# Mutating a minibinder against a thiamine phosphate synthase/TenI domain

The binder covers a surface of loops, strands and helices, rich in arginine and lysine, on a thiamine phosphate synthase/TenI domain-containing protein from Acidobacteriota. It is 91 residues long and meets this surface mainly through helix 3, helix 4 and the loop between them, with further contacts around the end of helix 1.

Target sequence: MSLLLCYITDRSQFLGDESARRRRLLEKIAEAARCGVDFIQLREKDLTTRELELLACEAIRAVRENSPSTTGLLINSRTDVALAVGADGVHLRSNDISPSDVRNIFGQHPNQHDSGATDRFTIGVSCHTLPEVRRAVDHADFVVYGPVFQKKTVSGRHAVGLEGLHQASQEKVPVLALGNITLENASACLQAGAAGIAGIRLFQENEVREVVNALRSLPPLNVVD

Starting binder sequence: MSKREELKKLIMKEAEKQLKEFLESMEELEKLEKIVDQMFDAVEEGTEEGEKKWKKKKLLLTKLINDILGESDDEFDEAFDKIMKFVDKIR

Folding the sequences together gives this model.
Amino acid sequence: MSLLLCYITDRSQFLGDESARRRRLLEKIAEAARCGVDFIQLREKDLTTRELELLACEAIRAVRENSPSTTGLLINSRTDVALAVGADGVHLRSNDISPSDVRNIFGQHPNQHDSGATDRFTIGVSCHTLPEVRRAVDHADFVVYGPVFQKKTVSGRHAVGLEGLHQASQEKVPVLALGNITLENASACLQAGAAGIAGIRLFQENEVREVVNALRSLPPLNVVD
Amino acid sequence: MSKREELKKLIMKEAEKQLKEFLESMEELEKLEKIVDQMFDAVEEGTEEGEKKWKKKKLLLTKLINDILGESDDEFDEAFDKIMKFVDKIR
């Protein structure tokens, strides 16, 4: 089974003015799509609704032009925007509408059936704890679980760690690891049982082809319970 | 205390509350406060140039908060939203 990859955007990390940052973002989205990244989560927290709608339309176009049938573009949080622009899905946070409510909205669509699996609306869900993962199993297409690794802090805040990732990965929903994941530590996430890797800097700071090749060459999980 | 000083105090109180467990150093809060002051200055100009400065500083603030919070898109988005609720009142 192929490793799932999710690029989470953050245009604030690019240099230049807003115009330059939006251009660099769209170029990175196109690059990720060309390289076969499975999901791109458009997560641009400071934008107004209108700005997000406009950028999402451009992002969807970039994806479709560079990966017409493979890469899905998800909108962070805003199910309403995802619907309005025709995105491939949404990524939900803990304070957003529930995954089951989103499913009810889209599950009532009359022609989501059979051979056309490409018509599905993808729901990703953020989780920090095993109970949150368990609650997501029946309603989410995947969860993003983290932070797996901790950056250095004055407070000594705790990450969920590889042990937490392993426990979450036993649940019957694909678990993508998130949180300071690099090419150096990604192998440990897969050995813990993660179905995939999510990241911001992992994709934005590197050549995506090199990232995808490196990650998809890693040995798959061989843990049996 | 002026309205600007009252709102700035609320912004910095909320930022410290939300960010304290993520800080690499207290210098990050000092940088955040400086950007907030520059955002007030931009609004007080009341010109097209002030509006351009506002947008630039808001993006810089966003980048700083994201750098402090790191890579997590659930709890951290809530922290970001809580801070920006006050920041958006500058304007």

All structures and outcomes here are computed, not measured, and real binding may differ. Each design is made from, and compared with, the reference: the best binder so far, initially the starting sequence.

## D to W at position 67

Binder D67, in helix 3, forms a salt bridge with target R201. With tryptophan here, predicted binding is greatly reduced. The variant cannot be placed reliably on the target, perhaps because the bulky ring does not fit. The mutation is dropped.

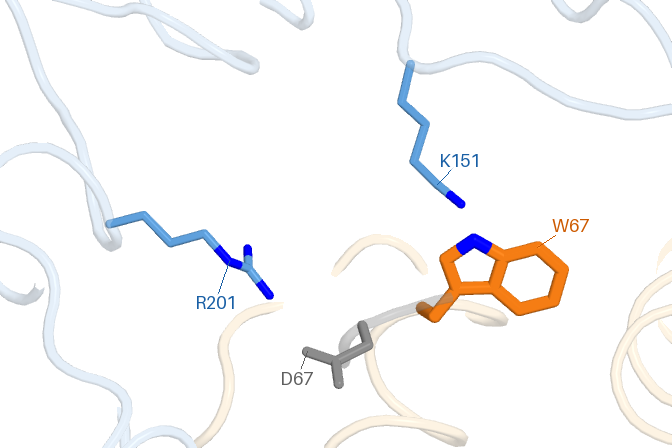
D to W at position 67 is laid onto the reference pose, with the old side chain gray, the new one orange, and target K151 and R201 blue. Only one of the repeated predictions is pictured each time, with dashes for its possible hydrogen bonds; the text counts only contacts that most of the models share.

## S to Q at position 72

Binder S72, in the loop after helix 3, only grazes target R43, H128, P147 and L178. The glutamine design is predicted to bind better and becomes the reference. Q72 rests against target P147, so its longer reach may help. Elsewhere, helix 3 gains contacts with target E51 and D46, while binder E21 and L23 lose polar contacts.

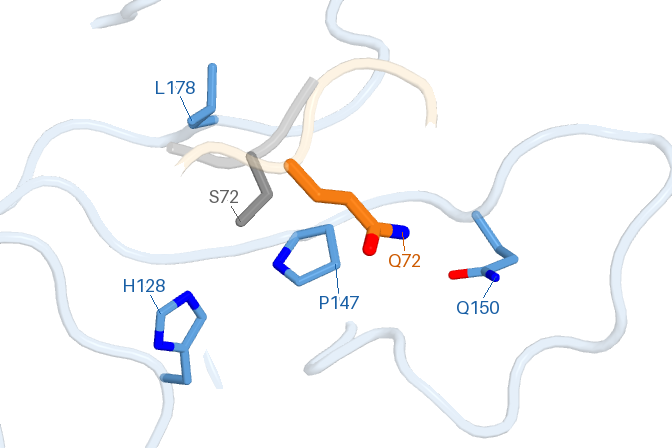
S to Q at position 72 is shown with target H128, P147, Q150 and L178.

## F to N at position 22

Binder F22, in helix 1, lies against target V154. Asparagine is predicted to be strongly deleterious. No reliable binding mode emerges; a small amide probably cannot replace the ring's nonpolar surface. F22 stays.

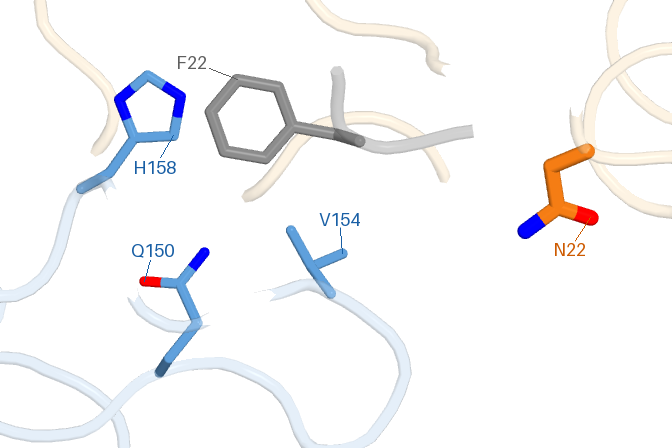
F to N at position 22 is overlaid on the reference pose beside target Q150, V154 and H158.

## E to L at position 71

Binder loop residue E71 hydrogen-bonds to the backbone of target N180, I200 and R201, touches I200 and pairs with the charge of R201. The leucine design is predicted to bind far more weakly and is set aside. Its placement is uncertain, plausibly because leucine supplies neither the charge nor the hydrogen-bond acceptors.

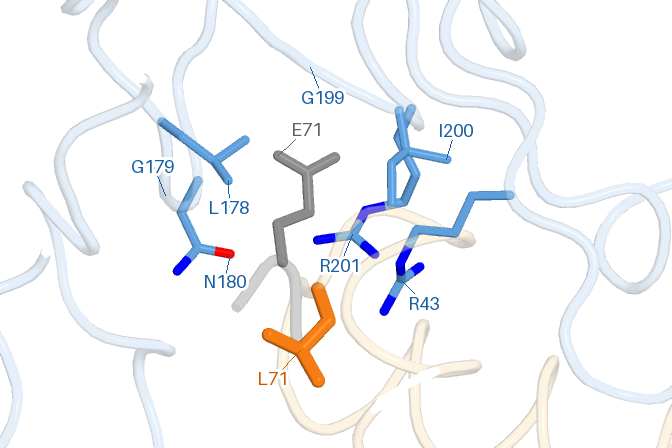
E to L at position 71 is overlaid on the reference pose near target N180, I200 and R201.

## L to R at position 59

In helix 3, binder L59 nestles among target S12, R21 and D46. Arginine is expected to hurt binding considerably, so leucine remains. R59 forms a salt bridge with target E18 but leaves the original partners, and binder K55, K58 and F76 lose contacts too. The new charge pair apparently cannot repay the lost packing.

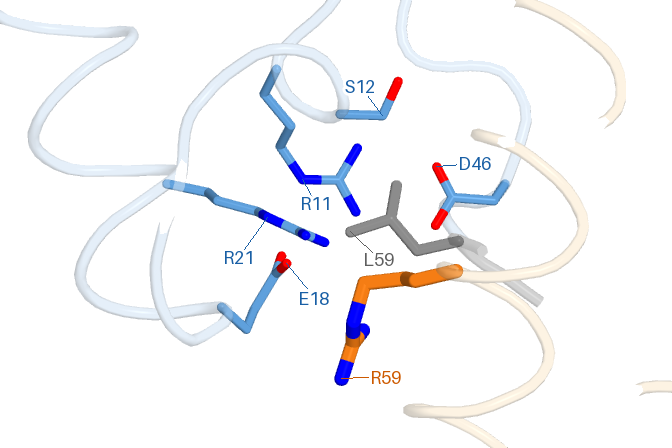
L to R at position 59 appears with target S12, E18, R21 and D46.

## K to D at position 56, L to D at position 60, F to N at position 76

Binder K56 and L60, in helix 3, make no lasting target contact, while F76, in helix 4, leans on target R43 and K45. Predicted binding is greatly improved, and this design becomes the reference.

D56 touches target D17 and hydrogen-bonds to the backbone of E18, D60 forms a salt bridge with target R21, and binder N76 has no steady partner. The aspartates may secure helix 3, though no mutation can be credited alone.

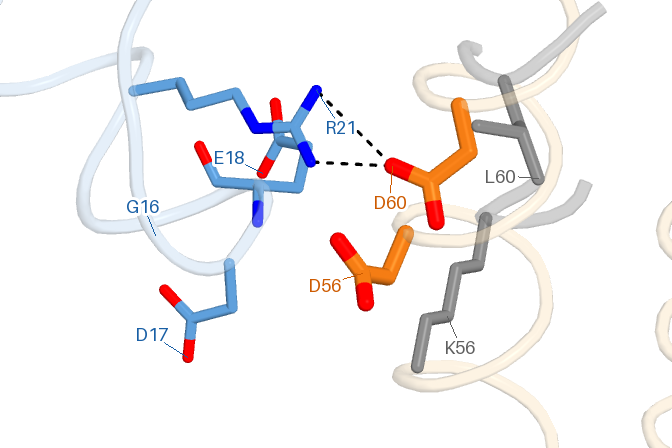
K to D at position 56 and L to D at position 60 appear with target G16, D17, E18 and R21.

## D to N at position 74, E to Q at position 78, D to S at position 81

Along helix 4, binder D74 contacts target R93, S94, S126 and H128, E78 hydrogen-bonds to target N95, and D81 pairs with target R93. Predicted binding is essentially unchanged, and the reference stands. N74 still touches R93 and Q78 touches N95, while S81 loses contact. These charges seem dispensable here.

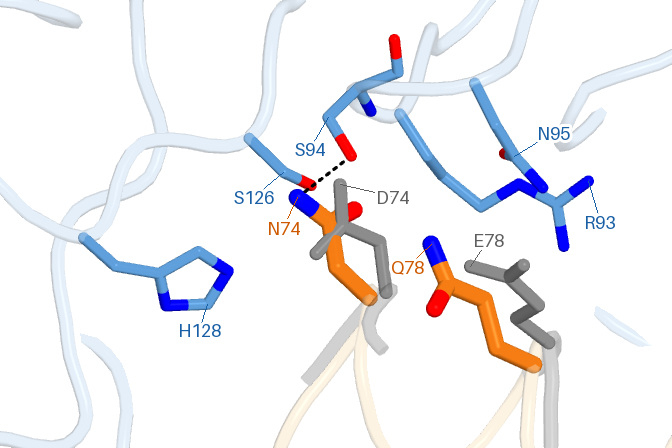
D to N at position 74 and E to Q at position 78 appear with target R93, S94, N95 and H128.

## N to W at position 66

Binder N66, in helix 3, hydrogen-bonds to target D10 and K45. The design is predicted to bind much worse and is not kept. W66 presses against target R43 and K45 without those bonds, and the binder shifts. The site likely needs a compact polar group.

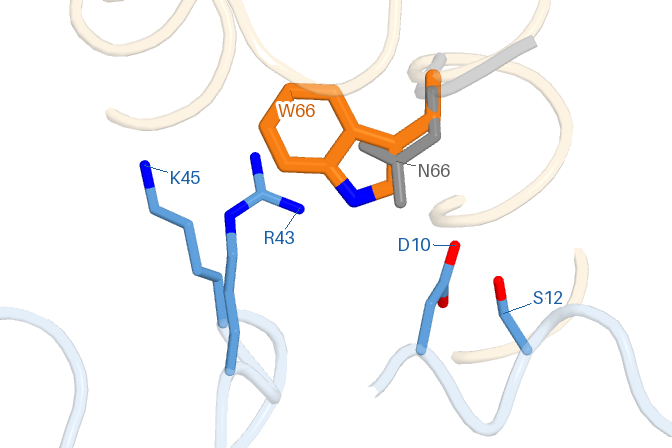
N to W at position 66 is shown with target D10, S12, R43 and K45.

## D to E at position 60, D to P at position 73, D to E at position 77

Binder D60 pairs with target R21, loop residue D73 hydrogen-bonds to target H128, and D77, in helix 4, forms salt bridges with target R43, K45 and R93. Together the mutations sharply reduce predicted binding, and none is kept.

E60 loses R21, E77 loses the bridge to K45, and P73 settles against target residues including S126, P147 and L178. The longer acids may misplace their charges, or proline may constrain the loop; these effects cannot be separated.

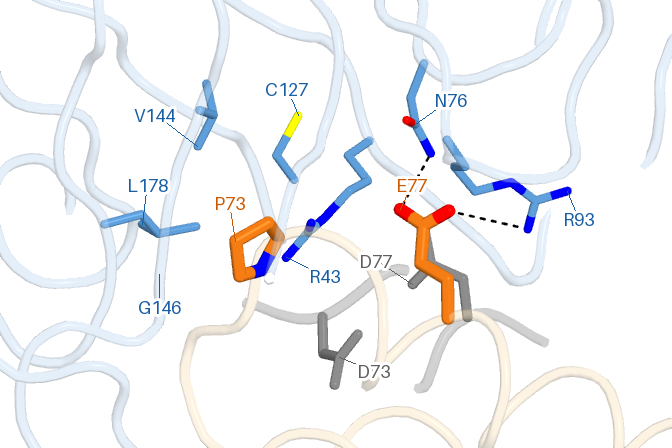
D to P at position 73 and D to E at position 77 appear with target R43, R93, V144 and L178.

## F to Y at position 22, D to A at position 67, L to V at position 69

In the reference, binder F22 touches target G156, D67 bonds with target Q13 and R201, and L69, in helix 3, has no steady partner. The combination is predicted to be about neutral and is not adopted.

Y22 brushes target V154 and R157, A67 brushes target K151, and V69 stays out of contact. This suggests that another aromatic ring serves at position 22, and that tryptophan's predicted cost at 67 comes more from bulk than from lost charge.

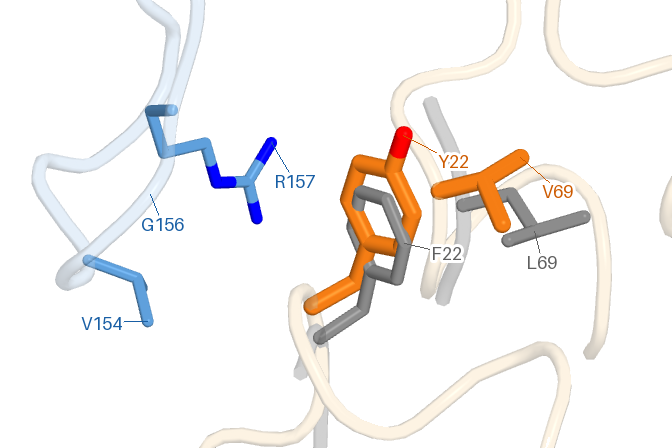
F to Y at position 22 and L to V at position 69 appear with target V154, G156 and R157.

## Q to H at position 72

Binder Q72 now makes only light contact with target P147 and L178. Histidine leaves predicted binding about the same, so the reference holds. H72 hydrogen-bonds to target R43, but the contacts do not explain why this brings no gain.

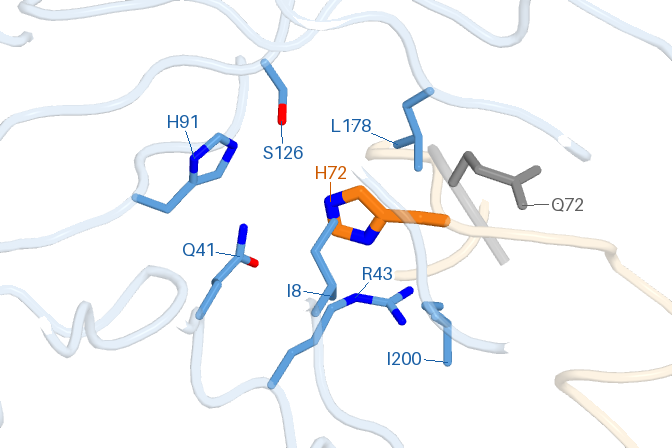
Q to H at position 72 is shown with target R43, H91, S126 and L178.

## L to F at position 59

Binder L59 sits among target R11, S12, E18 and R21. Phenylalanine is predicted to weaken binding greatly and is discarded. F59 keeps these partners except E18, while binder K55 and D56 lose their contacts around target D17 and E18. As with arginine, a larger side chain may disturb the seating of helix 3.

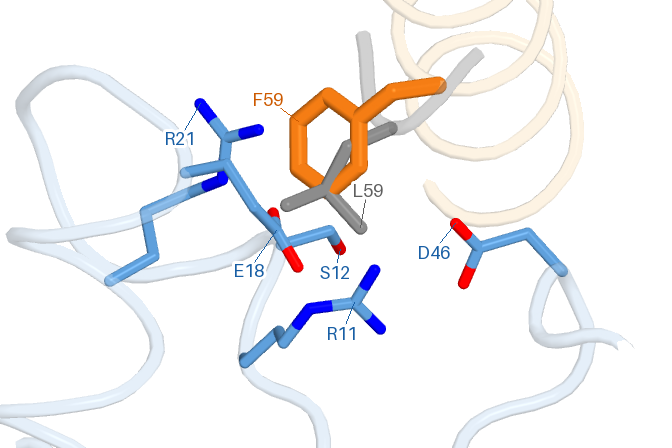
L to F at position 59 appears with target R11, S12, E18 and R21.

## Q to E at position 72

This mutation puts a charge on binder Q72, which skims target P147 and L178. The design is predicted to bind more tightly and becomes the reference. E72 lies against target L178 and I200 and hydrogen-bonds to the backbone of G179, N180 and I200. Since glutamate and glutamine are similar in size, the gain probably comes from a carboxylate accepting bonds from backbone NH groups.

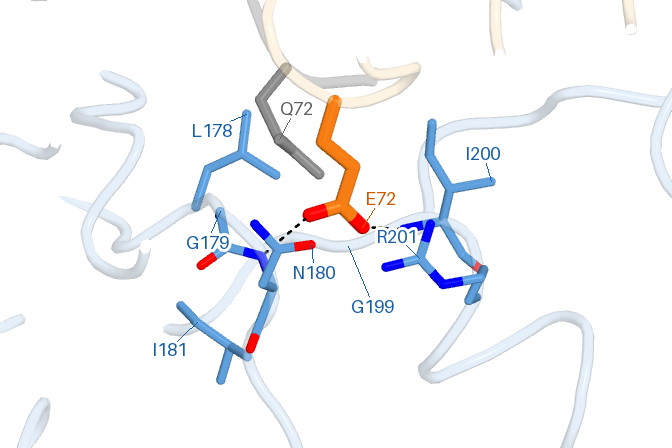
Q to E at position 72 is shown with target L178, G179, N180 and I200.

## E to R at position 21, K to H at position 63, D to Q at position 77

Binder E21, in helix 1, grazes target V154 and S155; K63, in helix 3, touches target S12; and D77 bridges target R43, K45 and R93. Predicted binding is much reduced, leaving the reference in place.

Binder R21 has no steady contact, H63 meets target S12 and Q13, and Q77 retains only R93, through packing and a hydrogen bond. Lost salt bridges are a plausible cause, although position 77 is not tested alone.

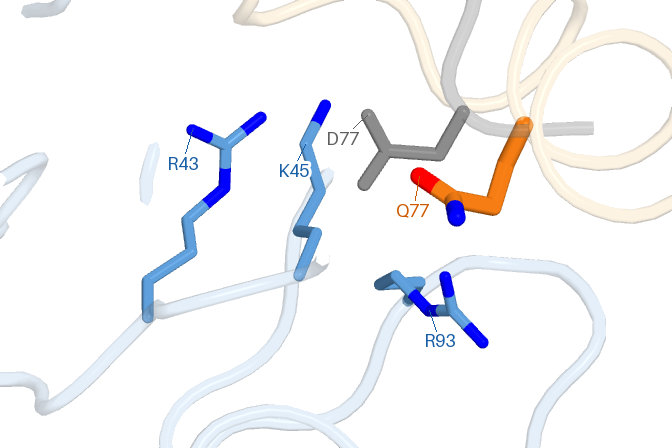
D to Q at position 77 appears with target R43, K45 and R93.

## F to I at position 80

Binder F80, in helix 4, rests on target K45. Isoleucine is expected to hurt binding badly and is not retained. I80 loses that contact, the binder shifts, and its K58 parts from target D46. A shorter, branched side chain probably cannot cover the lysine's hydrocarbon stem as the ring does.

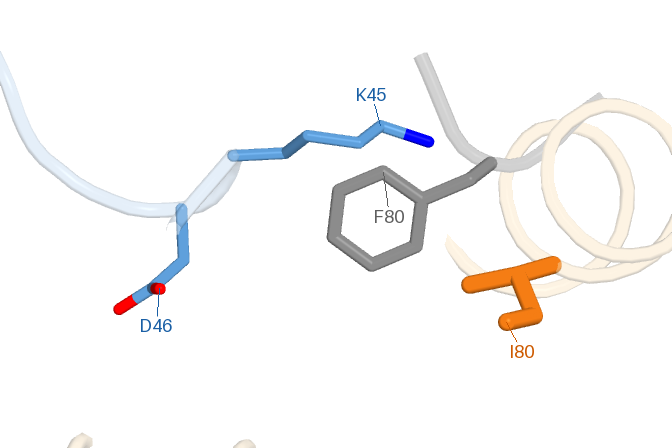
F to I at position 80 is shown with target K45 and D46.

## E to D at position 24

Binder E24, in the loop after helix 1, touches target K152. Shortening it is predicted to be roughly neutral, and the reference is kept. D24 forms a salt bridge with the same lysine, suggesting that either acid fits.

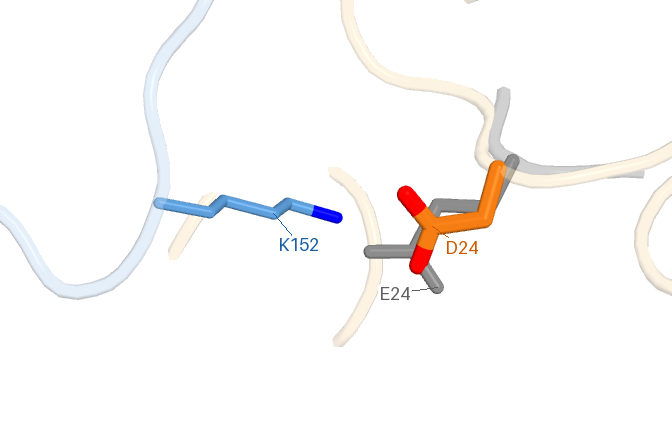
E to D at position 24 appears beside target K152.

## The final design and what the target wants

The best design carries K to D at position 56, L to D at position 60, S to E at position 72 and F to N at position 76. It is predicted to bind far better than the start, with a confidently modelled interface.

Final binder sequence: MSKREELKKLIMKEAEKQLKEFLESMEELEKLEKIVDQMFDAVEEGTEEGEKKWKDKKLDLTKLINDILGEEDDENDEAFDKIMKFVDKIR

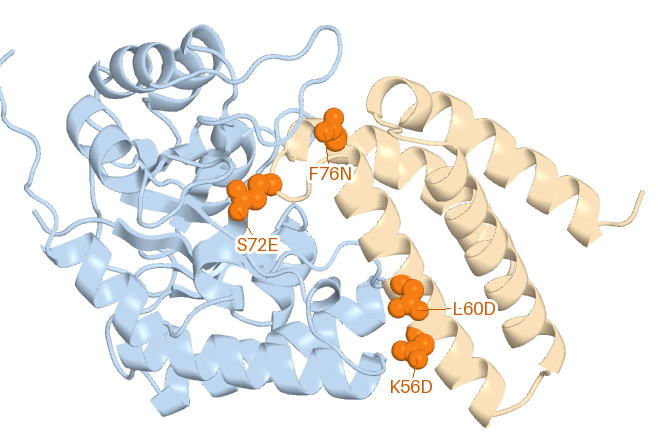
The final complex shows the target in pale blue and the binder in pale orange, with side chains that differ from the start as orange spheres.

The predictions favor precisely placed acids on the binder. Glutamates at 71 and 72 engage the target around N180, I200 and R201, and each is supported by a single mutation. Aspartates at 56 and 60 face target R21, and one at 77 meets target R43, K45 and R93, though their support comes only from combined mutations.

Around these charges, the predictions favor leucine at binder position 59, a compact hydrogen-bonding asparagine at 66, and aromatic rings at 22 and 80. Position 24 accepts either acid, and the charges at 67, 74, 78 and 81 appear optional in the combinations tried. The changes to avoid are added bulk at 59, 66 or 67, loss of either ring, a hydrophobic replacement at 71 and, less certainly, lengthening or neutralizing the aspartate at 77.